A binder at this site had to cover small hydrophobic side chains on a β-sheet and a neighbouring helix while accommodating the acids and bases scattered among them. The target was an SRPBCC domain-containing protein from Candida. All structures and binding changes here were computed from modelled interfaces, not measured.

Target sequence: MPLVEAAILINTKPEVVRQFFLNYHNHQHWNPFIISINKWTNKESKELNIDDELQIDLRLKGTDNISTFYPRVLENNESEIQWIGCLINSWIFYGLHTFKFEIVDDDKTLFSQVEIFGGLLSYFFYLFGLYNKTRQSFIEMNEALKDQIENKLAE

The starting design, a 94-residue minibinder: MRILSFSFLAKNENGADIVLSALRDDDDGSYYLSRRDLDERTSTVKRLTREEAIARVKEFAEKYPYELFYREDGEYKYREGDGPFDFEEFDEDR

Each variant was built on the baseline, the best design up to that point. Residues belong to the binder unless marked as the target's.

The swaps V19I and Y78F improved predicted affinity. On strand 2, I19 lay against target E5 as valine had. On strand 6, F78 gave up tyrosine's hydrogen bond to target N132, kept its packing against target N132, R135 and I139, and added target Q136. Packing along this helix may have mattered more than the hydroxyl, though neither swap was tested alone. Both entered the baseline, despite looser contacts at binder L9 and L23.

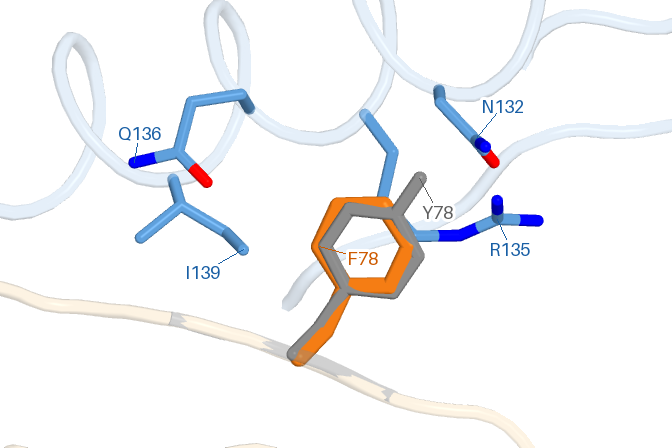
Y78F beside target N132, R135, Q136 and I139, with the old side chain gray, the new one orange and target residues blue. Each close-up shows one of several predicted models, with close polar atoms joined by dashes; only those that persist from model to model count as bonds in the text.

With L9P and R71K, predicted binding went down. L9 on strand 1 had grazed target L3, whereas proline made no lasting contact. Neither arginine nor lysine at 71, on strand 5, steadily engaged the target. Proline lacks a backbone NH and may have disturbed strand pairing. The pair was dropped.

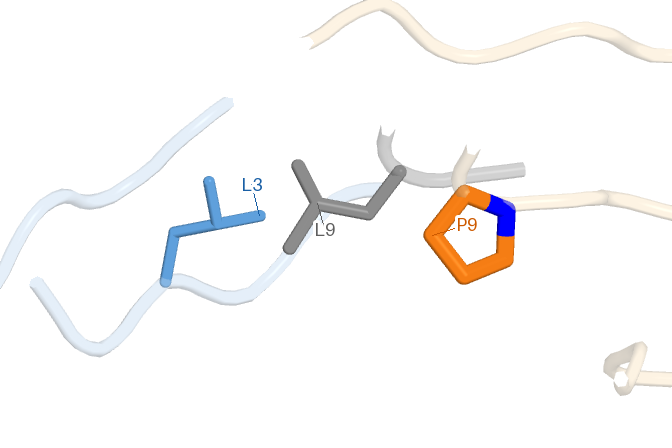
L9P with target L3.

The I19M and F78Y variant fell far short of the baseline in modelled binding. M19 packed against target L3 instead of target E5. Y78 hydrogen-bonded to target N132 and R135 but stopped packing against target Q136 and I139, and S7 lost its hydrogen bond to target E5. The new polar contacts apparently did not repay these losses.

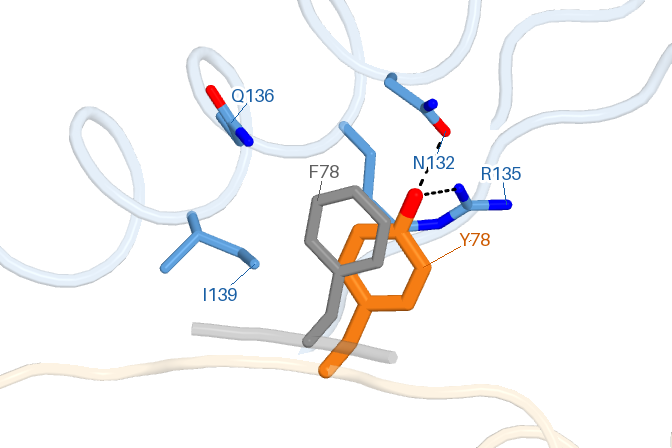
F78Y with target N132, R135, Q136 and I139.

For R24M with S30E, predicted affinity was flagged sharply down. R24 on strand 2 had only brushed target L9, while S30 on strand 3 had hydrogen-bonded to target K108. Glutamate might seem a natural partner for that lysine, but D25 and D28 already paired with it, so another acid may have crowded the patch. The variant could not be placed reliably, leaving that explanation a guess.

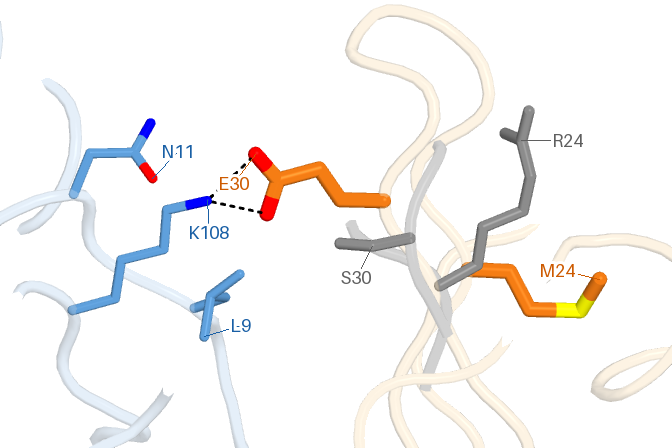
S30E and R24M with target L9, N11 and K108.

I19F and L38Q greatly weakened predicted affinity. I19 had rested against target E5, and the loop residue L38 had lightly touched target L3 and V114. No trustworthy binding geometry emerged. The ring may have been too bulky, or glutamine poorly suited to those hydrophobic neighbours.

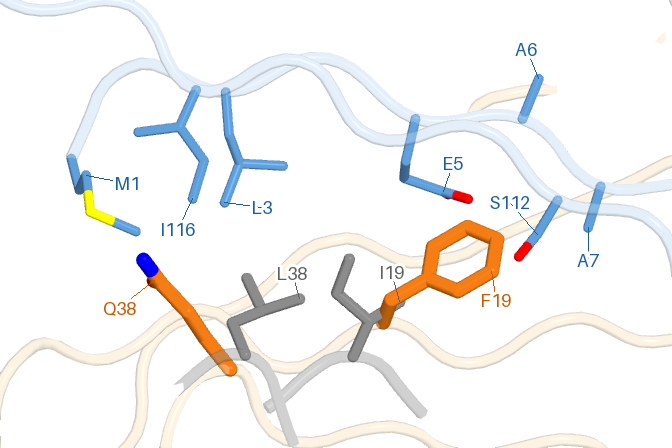
I19F and L38Q laid onto the earlier design's pose, with target residues including L3, E5, A7 and S112.

With L23Q and F78M, computed binding dropped steeply, and the binder's placement became uncertain. L23 on strand 2 had skimmed target A7, L9 and L110, a nonpolar patch with little to offer an amide. Methionine replaced the rigid ring on the target helix with a flexible chain. Either swap could have been responsible.

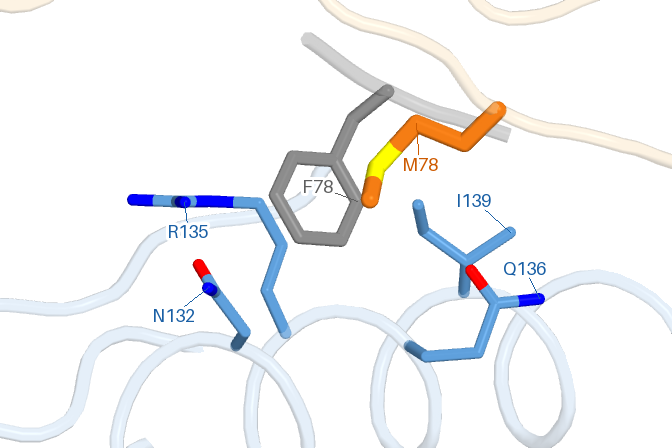
F78M with target N132, R135, Q136 and I139.

The R71K and Y76T variant outperformed the baseline in predicted binding. K71 formed a salt bridge with target E143, where arginine had made no steady contact. On strand 6, T76 kept tyrosine's packing against target I139 and a hydrogen bond to target E143, but lost the packing on that glutamate and a backbone hydrogen bond to target Q136. Since K71 had found no partner in the earlier variant that retained Y76, the smaller threonine may have cleared its way. Elsewhere, I19 reached target V114 and R41 paired with target E75. Both swaps were carried forward.

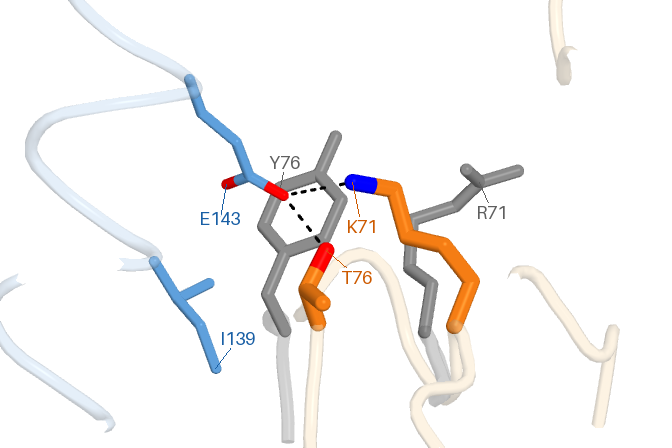
Y76T and R71K with target I139 and E143.

For D28E with Y32L, the affinity prediction was down by a wide margin. Y32 on strand 3 had packed against target L9, V104, D105 and K108 and hydrogen-bonded to the latter two. Leucine, smaller and without a hydroxyl, merely grazed target L9, V104 and L110. In the nearby loop, E28 kept aspartate's charge but lost its salt bridge to target K108. The binder shifted and D25 also let go of that lysine, suggesting that these contacts depended on one another.

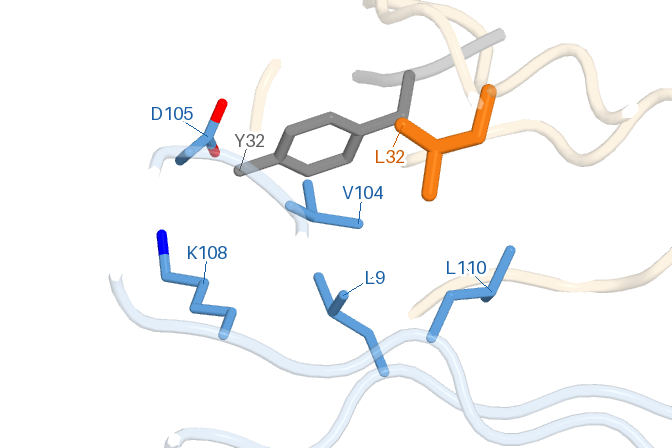
Y32L with target L9, V104, D105, K108 and L110.

S30Y and T42I severely weakened modelled affinity and left no dependable pose. A large ring replaced the small serine that had bonded to target K108, and it may not have fitted. T42 on strand 4 had scarcely touched target K100, so the contacts said little about the effect of isoleucine.

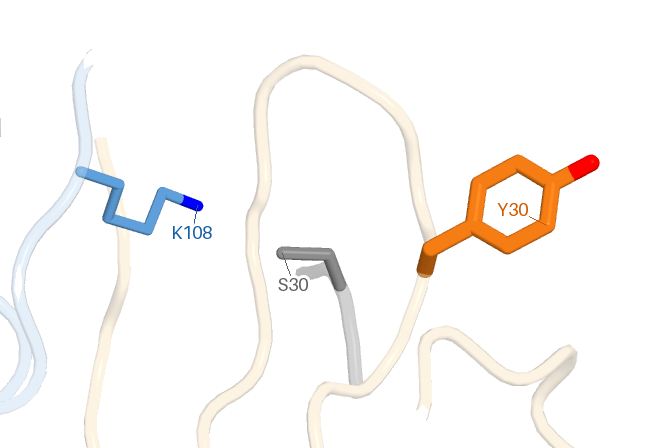
S30Y laid onto the earlier design's pose, with target K108.

With Y32E and R41P, predicted binding fell a long way, and no convincing complex formed. Glutamate removed the ring at 32 and would have put an acid near target D105. On strand 4, R41 had formed salt bridges with target E75 and E80 and a backbone hydrogen bond with target K100. Proline could not supply that charge and may also have distorted the strand.

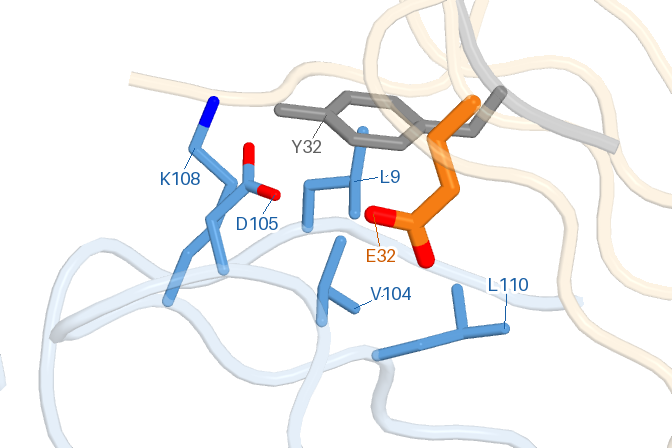
Y32E laid onto the earlier design's pose, with target L9, V104, D105, K108 and L110.

The E67M and F78I variant roughly matched the baseline in predicted binding. On strand 5, M67 still packed against target R135, losing both glutamate's salt bridge to it and an unfavourable approach to target E5. Those changes may have cancelled. I78 held on to target R135 and I139 but not to target N132 or Q136, while binder L9 regained its packing against target L3. The baseline stayed as it was.

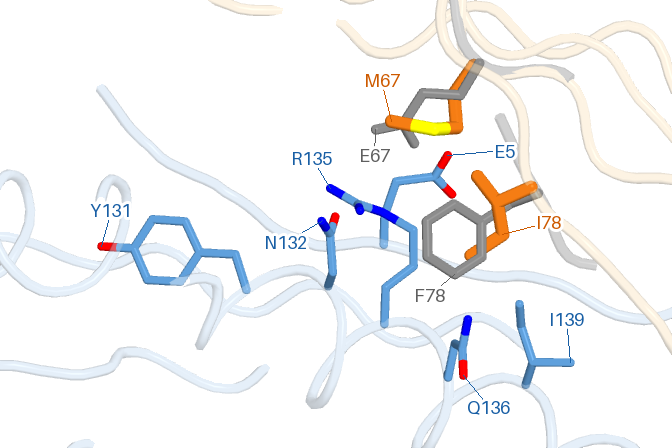
F78I and E67M with target E5, Y131, N132, R135, Q136 and I139.

For L23G with T42I, computed affinity came out far lower, with no reliable placement. Both original residues had touched the target only lightly, so lost contacts hardly explained the size of the fall. Glycine may have loosened strand 2 and left a gap over target A7, L9 and L110, but T42I had also been part of an earlier large loss.

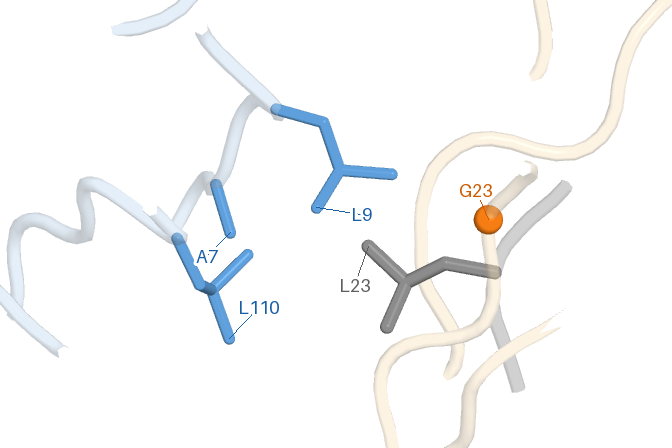
L23G laid onto the earlier design's pose, with target A7, L9 and L110.

S30F and F78M sharply weakened predicted affinity, and the new contacts could not be assigned with confidence. Phenylalanine at 30 added bulk and removed the hydroxyl that had bonded to target K108, while methionine again took the ring off the target helix. Their separate effects remained unknown.

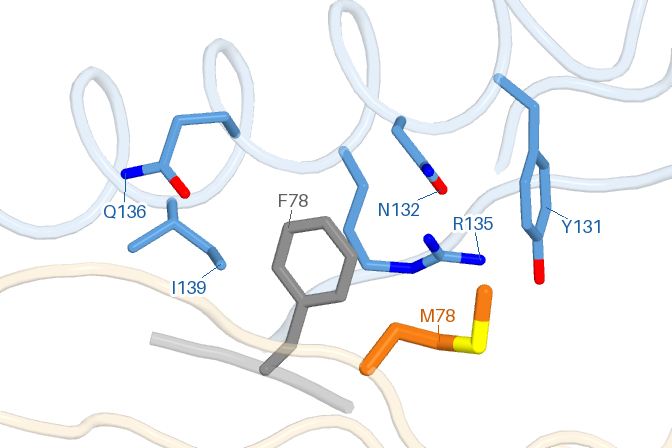
F78M laid onto the earlier design's pose, with target Y131, N132, R135, Q136 and I139.

With S43P and F78Y, modelled binding went far down. On strand 4, proline traded serine's hydrogen bond to target E102 for simple packing. Y78 only brushed target N132 and Q136, where phenylalanine had sat firmly on the helix. S7 and R36 both lost their polar links to target E5, and R36 came near the like charge of target K100, suggesting a disturbance across the sheet.

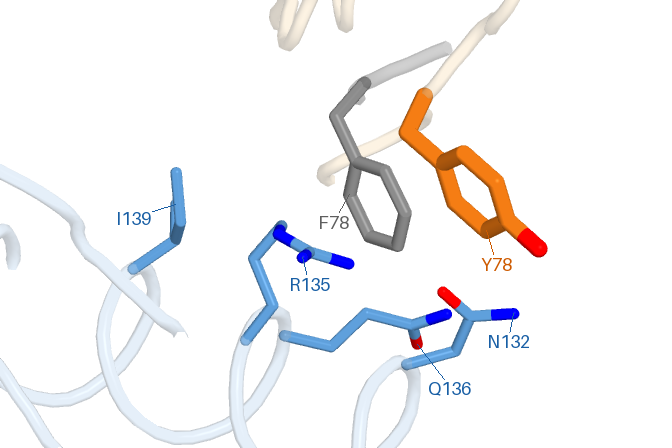
F78Y with target N132, R135, Q136 and I139.

The L23F and F78Q variant greatly underperformed the baseline in predicted binding and had no well-defined pose. Phenylalanine may have been too large for leucine's place over target A7, L9 and L110, and glutamine offered less nonpolar surface to target I139 than F78 had.

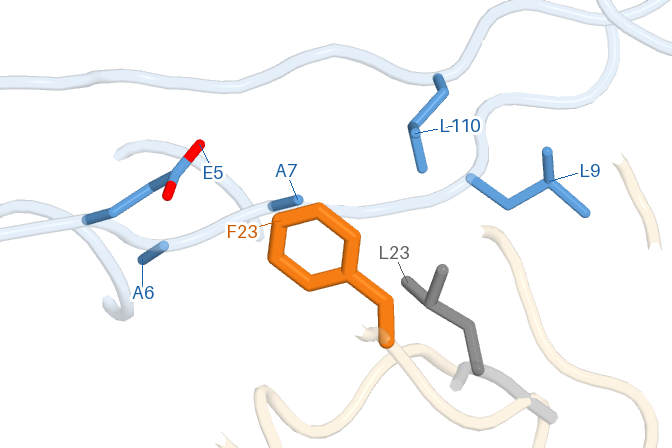
L23F with target E5, A6, A7, L9 and L110.

The best design overall carried V19I, R71K, Y76T and Y78F. It was predicted to bind far better than the start, with a confidently modelled interface.

Final sequence: MRILSFSFLAKNENGADIILSALRDDDDGSYYLSRRDLDERTSTVKRLTREEAIARVKEFAEKYPYELFYKEDGETKFREGDGPFDFEEFDEDR

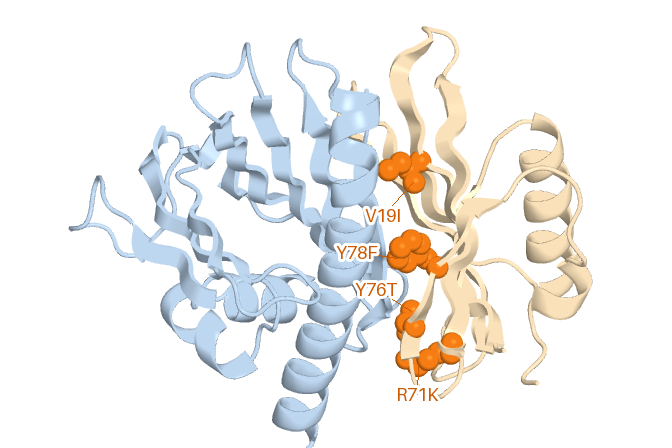
The final complex, with the target pale blue, the binder pale orange and the side chains that differ from the start as orange spheres.

Along the target helix, the predictions favoured nonpolar packing against target R135 and I139, supplied by F69 and F78, with isoleucine at 78 tolerated alongside E67M. They also favoured a compact T76 together with K71 at target E143. On the target sheet, the preferred design had a branched I19 against target E5 and V114, with S7 and R36 as polar partners for that glutamate. It retained the ring and hydroxyl of Y32, a small S30 and the short acids D25 and D28 around target K108, as well as a basic R41 facing target E75 and E80.

The predictions disfavoured variants with proline in a strand, a larger residue at 30, methionine or phenylalanine at 19, tyrosine, methionine or glutamine at 78, isoleucine at 42, or any tested replacement of L23 or Y32. Because every swap came paired with another, these preferences for single positions remained inferences.